# A nanobody against a Desulfuromonadales histidine kinase

The nanobody covers a patch where the target's N-terminus, the loop leading into a neighbouring strand and the C-terminal helix come together, mixing hydrophobic side chains with charged ones. The target is a histidine kinase from Desulfuromonadales, possibly just one domain of it. All structures and binding effects here, however plausible, are computed rather than measured.

Target: MITLLIVDDSPIARQILKKCLPKEDNYSIIEACNGQEALEKFRQFRPEITFMDMTMPVMDGFQAIAEIKKLDPQAIIIAATADVQKKAKQRIADLGALMHLPKPASPKAVRDALAKAEQALREQI

Starting nanobody: QVQLQESGGGLVQAGGSLRLSCAASGTISRFYKIGWYRQAPGKERELVAGITRKGETFYADSVKSRFTISRDNAKNTVYLQMNSLKPEDTAVYYCAALDLGERITSYWGQGTQVTVSS

Backbone model:
Amino acid sequence: MITLLIVDDSPIARQILKKCLPKEDNYSIIEACNGQEALEKFRQFRPEITFMDMTMPVMDGFQAIAEIKKLDPQAIIIAATADVQKKAKQRIADLGALMHLPKPASPKAVRDALAKAEQALREQI
Amino acid sequence: QVQLQESGGGLVQAGGSLRLSCAASGTISRFYKIGWYRQAPGKERELVAGITRKGETFYADSVKSRFTISRDNAKNTVYLQMNSLKPEDTAVYYCAALDLGERITSYWGQGTQVTVSS
């Protein structure tokens, strides 16, 4: 019933992330293949949690996060990236993302990210 | 503790209309959001429409402009007006409410069957 937006230009990467989700049927999944579609889906569905790929070619994840945060400053965004350098992590945090998620996604990392995102969602009330 | 009861499903011809109701045993204005979901045989459950505590509405592309969600807080009831029904709308429709209390909890109804014949 929590709505997840999964944004990645790779269908395989989106499927990997979906398979990492807990099987408790607590999530309604919406997918986007680029930053522009992500913004459109965010407007339409107002997902509680967004997983944003940071390396997409058309509208990159940094620009997508910035646009989503203009719409909703309390948006909960998890930035998926292979780039673990401090500068990349700092840039993600400066945009107001909740945290980064290492690619490729793993069940433990996804579960930990969801726990943090759900905590943040509760704190907004 | 919270119970949701759907009603208003049934058999209808294509192009027809149905109004689904979701009656709650508690105060619905406290829920973070309430929505309608549907599941056709062999398919995953999908979001159809939702309404937030602030009254914002959202719809799946497949039902946009044909379906309307509304809420009556005095009656503790959420409605789904379904117009211009298509055979592809055939599914079990579930009402669900999201509570962001100390533990995030989803409450589900039992579901109501909607069957659209050509």

Numbering is sequential along each chain, not by an antibody scheme. Every mutation is in the nanobody and is made on the working design, the best one so far.

## CDR3 between the target's two termini

The first round tries Glu102Pro, in CDR3, where the glutamate only grazes the target's Arg122. Grafting it onto the working design leaves the predicted grip about the same. Proline is just as peripheral, so the acid apparently contributes little.

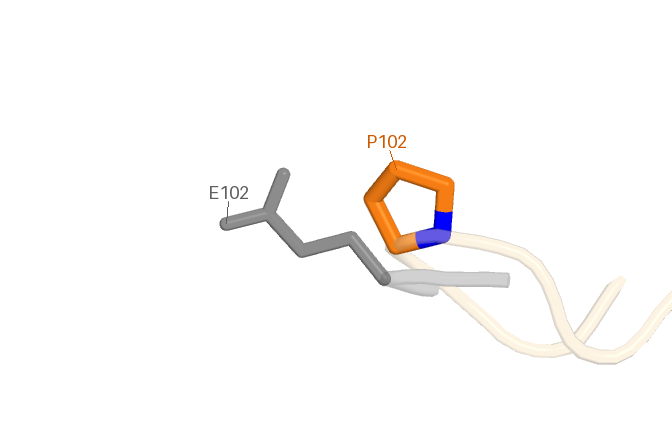
Glu102Pro, with no target residue near enough to draw; in close-ups the old side chain is gray, the new one orange and the target blue. The close-ups each come from a single predicted structure, whose polar contacts are dashed; the text follows the consensus of the predictions, so the two can differ.

Next comes Leu98Trp + Ser106Gln, both in CDR3. Leu98 rests against the target's Met1 and Ile2, while Ser106 brushes its Met1 and Asn26. The predicted consequence for complex formation is a large loss, and the model finds no reliable way to seat the binder. Both replacements are bulkier and may crowd the target's N-terminus, but this round cannot separate them.

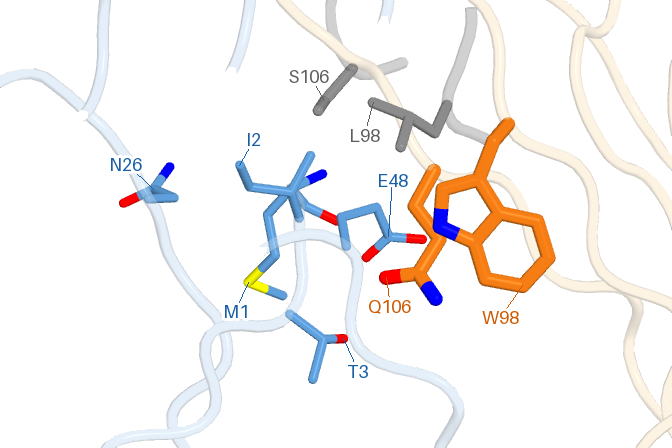
Leu98Trp + Ser106Gln beside the target's Met1, Ile2, Thr3, Asn26 and Glu48.

Gly101Asp puts an acid where the CDR3 glycine skims the target's Arg122. Binding probably persists much as before. The aspartate forms no salt bridge, so an opposite charge in the vicinity is evidently not enough.

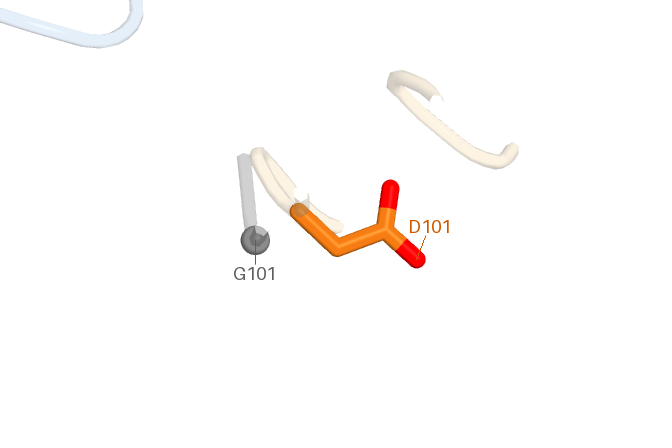
Gly101Asp, with no target residue in drawing range.

## The target's Gln44–Glu48 stretch and N-terminus

Phe58Tyr adds a hydroxyl to a CDR2 ring that lightly touches the target's Gln44 and Phe45. The variant shows essentially unchanged predicted binding. Tyrosine settles against Phe45, but its hydroxyl gains no hydrogen bond to the target, and Phe58 stays.

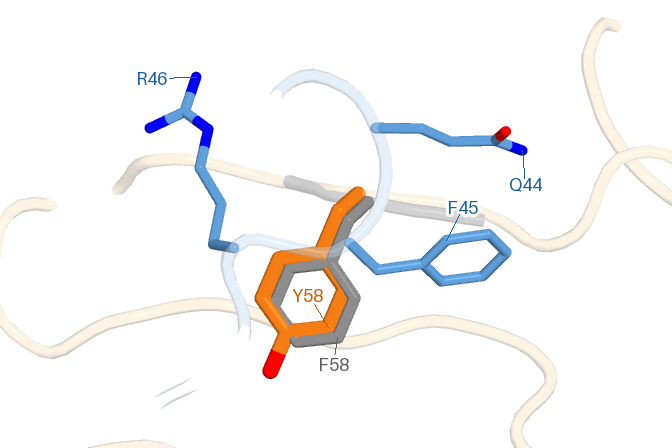
Phe58Tyr with the target's Gln44, Phe45 and Arg46.

Lys33Phe alters CDR1. The lysine hydrogen-bonds to the target's Thr3 and Met1 backbone, and lies along its Glu48, forming a salt bridge. With phenylalanine, the binder likely ranks far below the working design. No convincing complex emerges, presumably because the ring offers neither charge nor hydrogen-bond donors to this polar cluster.

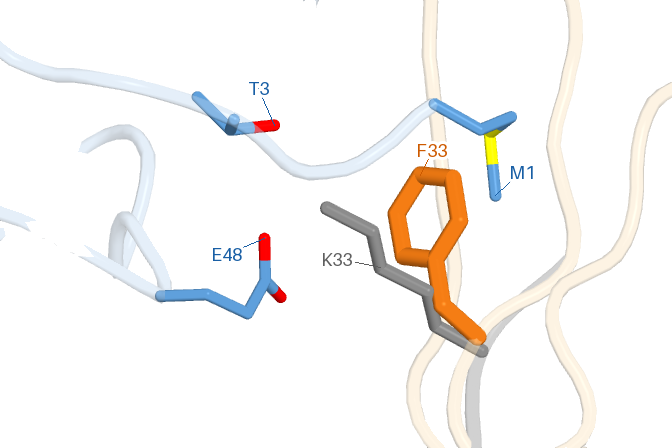
Lys33Phe laid onto the working design's pose, with the target's Met1, Thr3 and Glu48.

Ala96Ser changes a residue at the base of CDR3 that has no consistent contact with the target. Predicted affinity stays about where it was. Serine just reaches the target's Met1, seemingly too lightly to matter.

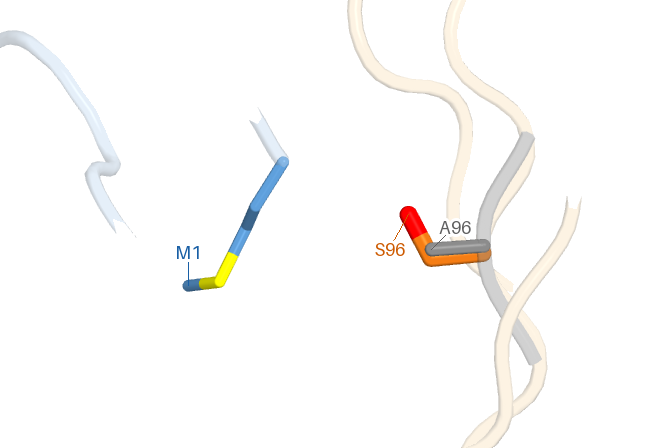
Ala96Ser near the target's Met1.

Lys33Val puts a short, branched side chain in place of the lysine that links the target's Met1, Thr3 and Glu48. This greatly loosens the predicted grip, leaving the binder without a trustworthy placement. Since a small hydrophobe fares like a large one, lost polar bonds are a likelier explanation than crowding.

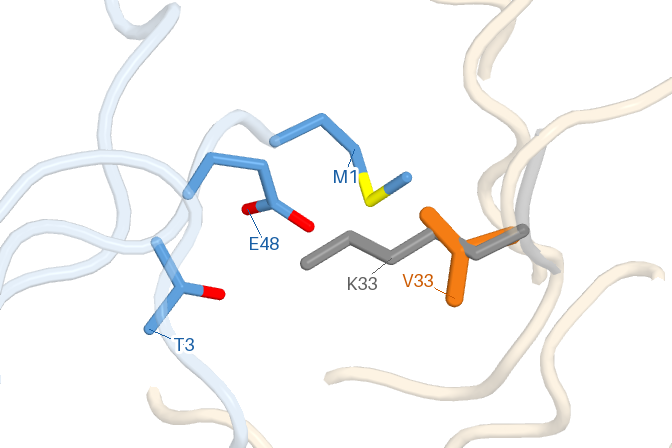
Lys33Val laid onto the working design's pose, with the target's Met1, Thr3 and Glu48.

Leu98Tyr changes, on its own, the leucine lying against the target's Met1 and Ile2. The computed result is a large loss in complex formation, with no dependable docking. A rigid ring probably fits poorly here, which suggests that tryptophan alone could account for the earlier double mutant.

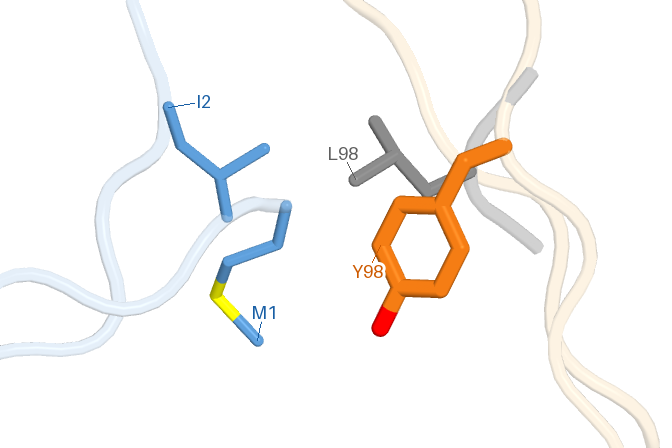
Leu98Tyr against the target's Met1 and Ile2.

Ala96Leu + Glu102Trp enlarges two CDR3 residues, the alanine making no lasting contact and the glutamate grazing the target's Arg122. Binding probably deteriorates. Leu96 now presses on the target's Met1, while Trp102 remains marginal. The contacts do not explain the decline, and either mutation could be responsible.

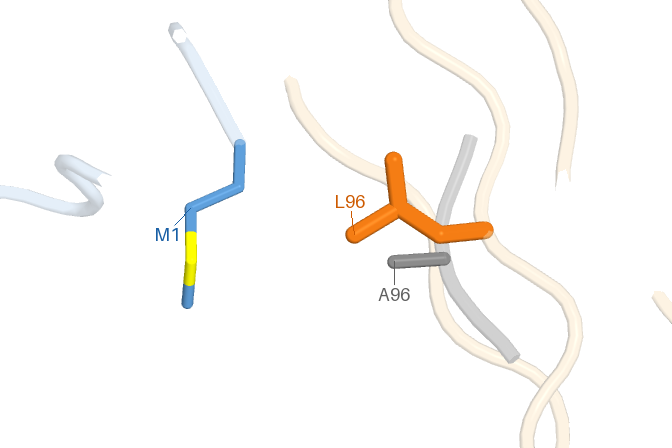
Ala96Leu beside the target's Met1.

## CDR1 and CDR2 around the target's Glu48 and Phe45

Tyr32His replaces a CDR1 ring that lies across the target's Glu48, Leu121 and Ile125. The variant shows better predicted binding and becomes the working design. Histidine gives up the helix contacts but stays against Glu48 and hydrogen-bonds to it. Elsewhere, the binder's Leu98 now reaches Glu48 too, and its Glu102 backbone hydrogen-bonds to the target's Arg122. The smaller, polar ring probably suits the carboxylate and lets CDR3 settle.

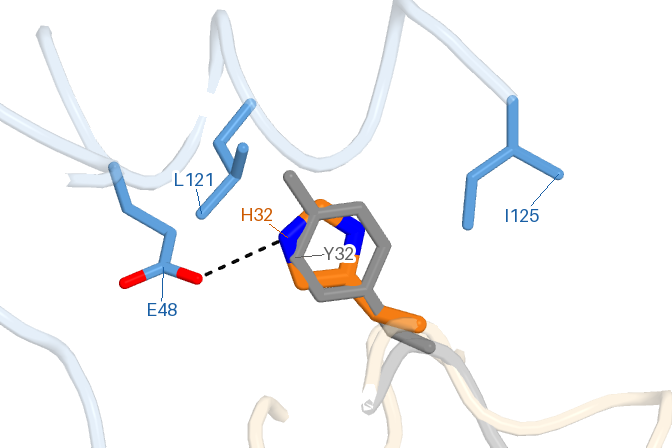
Tyr32His with the target's Glu48, Leu121 and Ile125.

Thr52Leu changes a CDR2 residue with no regular partner on the target. The resulting binder likely ranks alongside the working design. Leucine finds no partner either, so the threonine is kept.

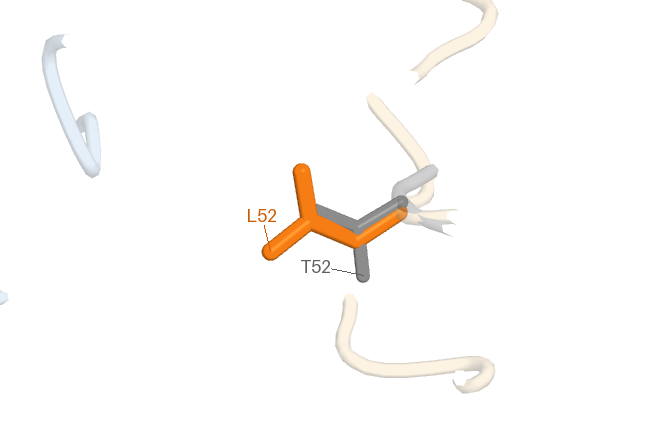
Thr52Leu, with no target residue close enough to draw.

Lys33Ser + Tyr59Gln combines the lysine bonded to the target's Met1, Thr3 and Glu48 with a CDR2 tyrosine whose backbone hydrogen-bonds to the target's Gln44. Predicted affinity falls sharply, and no credible complex is found. Glutamine could in principle keep a backbone bond, so suspicion falls on the short, uncharged serine, though the two are not separated.

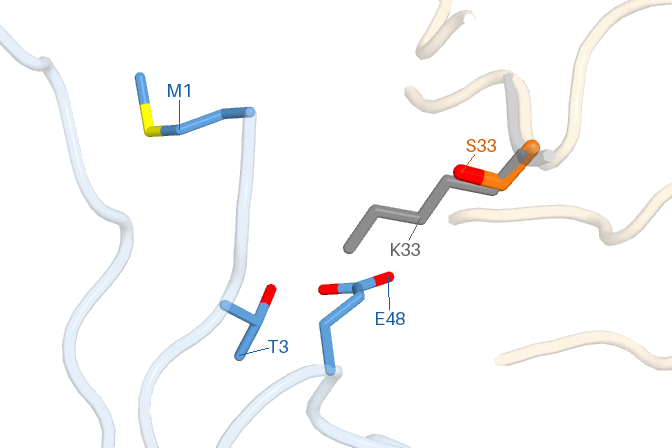
Lys33Ser laid onto the working design's pose, with the target's Met1, Thr3 and Glu48.

Lys33Met keeps much of the lysine's length and flexibility but removes the amino group that engages the target's Met1, Thr3 and Glu48. Grafting it in greatly weakens the predicted grip, and the binder's placement becomes uncertain. Shape alone appears insufficient: every replacement tried here lacks the positive charge.

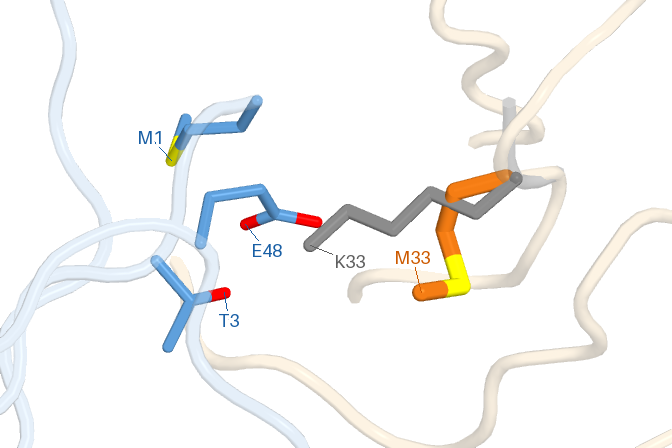
Lys33Met laid onto the working design's pose, with the target's Met1, Thr3 and Glu48.

Phe58Ile swaps the CDR2 ring, by now resting on the target's Phe45, for a branched aliphatic side chain. The predicted effect on complex formation is a gain, and the mutation is carried forward. Isoleucine holds on to Phe45 and also contacts the target's Arg46. It may fit between them better than the flat ring of either phenylalanine or tyrosine.

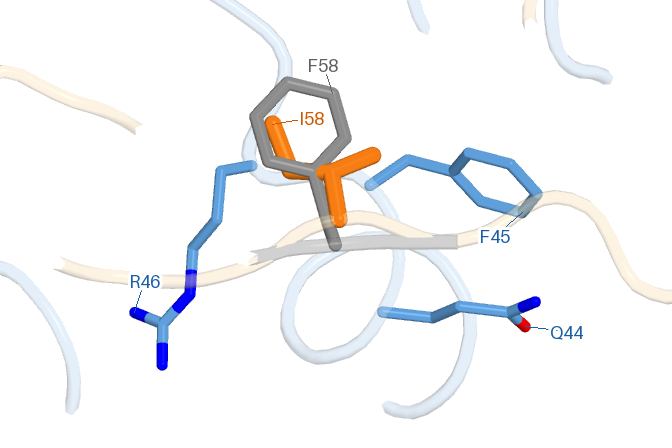
Phe58Ile with the target's Gln44, Phe45 and Arg46.

## CDR3 along the target's C-terminal helix and Ile2

In Leu100Val + Glu102Gln, the leucine being replaced sits on the target's Leu121, and the glutamate's backbone hydrogen-bonds to its Arg122. Binding probably improves, and both mutations enter the working design. Val100 contacts Leu121, Arg122 and Ile125, while Gln102 loses the hydrogen bond and merely skims Arg122. A shorter side chain may let the loop lie closer to the helix, but neither mutation is tested alone.

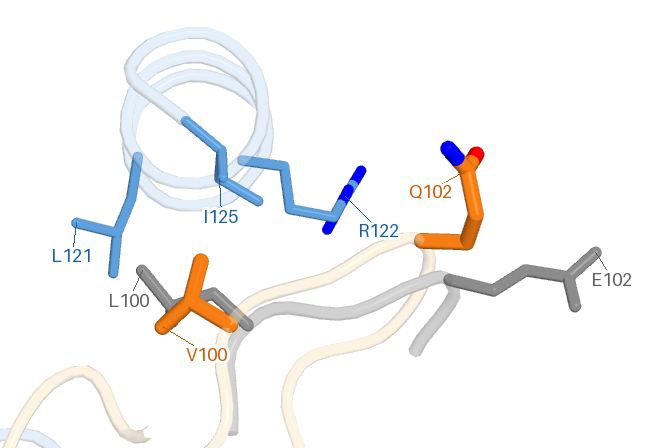
Leu100Val + Glu102Gln with the target's Leu121, Arg122 and Ile125.

Gln102Asp restores an acid at the position skimming the target's Arg122. The variant shows about the same computed binding. Aspartate stays at the fringe without a salt bridge, again suggesting that charge here matters little, and Gln102 remains.

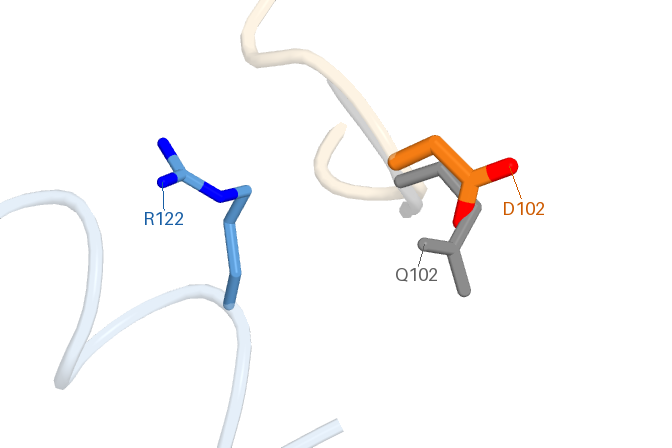
Gln102Asp beside the target's Arg122.

Leu98Glu places a carboxylate where leucine touches the target's Met1, Ile2 and Glu48. With it, the binder likely ranks far below the working design, and the model cannot dock it with confidence. Burying a charge among hydrophobic residues, next to another acid, is probably costly. Taken with the aromatic variants, this suggests the site is selective for both shape and hydrophobicity.

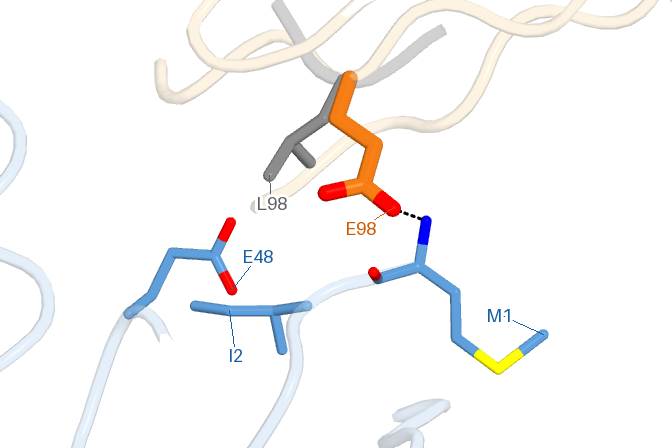
Leu98Glu with the target's Met1, Ile2 and Glu48.

## The assembled interface

The best design carries Tyr32His + Phe58Ile + Leu100Val + Glu102Gln. It is predicted to bind far better than the starting nanobody, with a confidently modelled interface.

Final nanobody: QVQLQESGGGLVQAGGSLRLSCAASGTISRFHKIGWYRQAPGKERELVAGITRKGETIYADSVKSRFTISRDNAKNTVYLQMNSLKPEDTAVYYCAALDVGQRITSYWGQGTQVTVSS

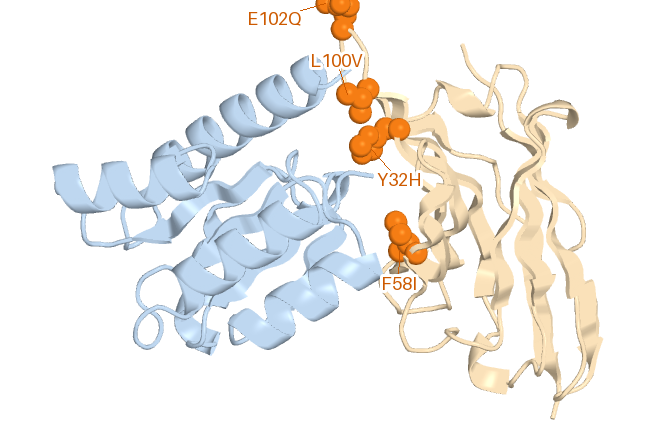
The final complex, with the target pale blue, the binder pale orange and the side chains that differ from the start as orange spheres.

At the target's N-terminus and Glu48, the predictions favor lysine at binder position 33, whose long reach and positive tip serve Glu48, Thr3 and the Met1 backbone together. Beside it they favor histidine at 32, hydrogen-bonding to Glu48, and leucine at 98, covering Met1 and Ile2. The binder's Tyr37 and Trp108 also rest on Met1, and its Ser106 hydrogen-bonds to that residue's backbone, although none of these three is tested individually.

On the flanks, the predictions favor compact, branched hydrophobes: isoleucine at 58 against the target's Phe45 and Arg46, and valine at 100, introduced alongside Gln102, against the C-terminal helix. In the final model the binder's Leu47 also covers Phe45, its Glu56 forms a salt bridge with Arg46, its Asp61 and Tyr59 backbone hydrogen-bond to Gln44, and its Ile104 spans the target's Ile2, Glu118 and Arg122.

The predictions argue against uncharged residues at 33, aromatic or acidic ones at 98, and enlarging 96 and 102 together. The single mutations tried at 52, 96, 101 and 102 make little computed difference, including the acids placed near the target's Arg122.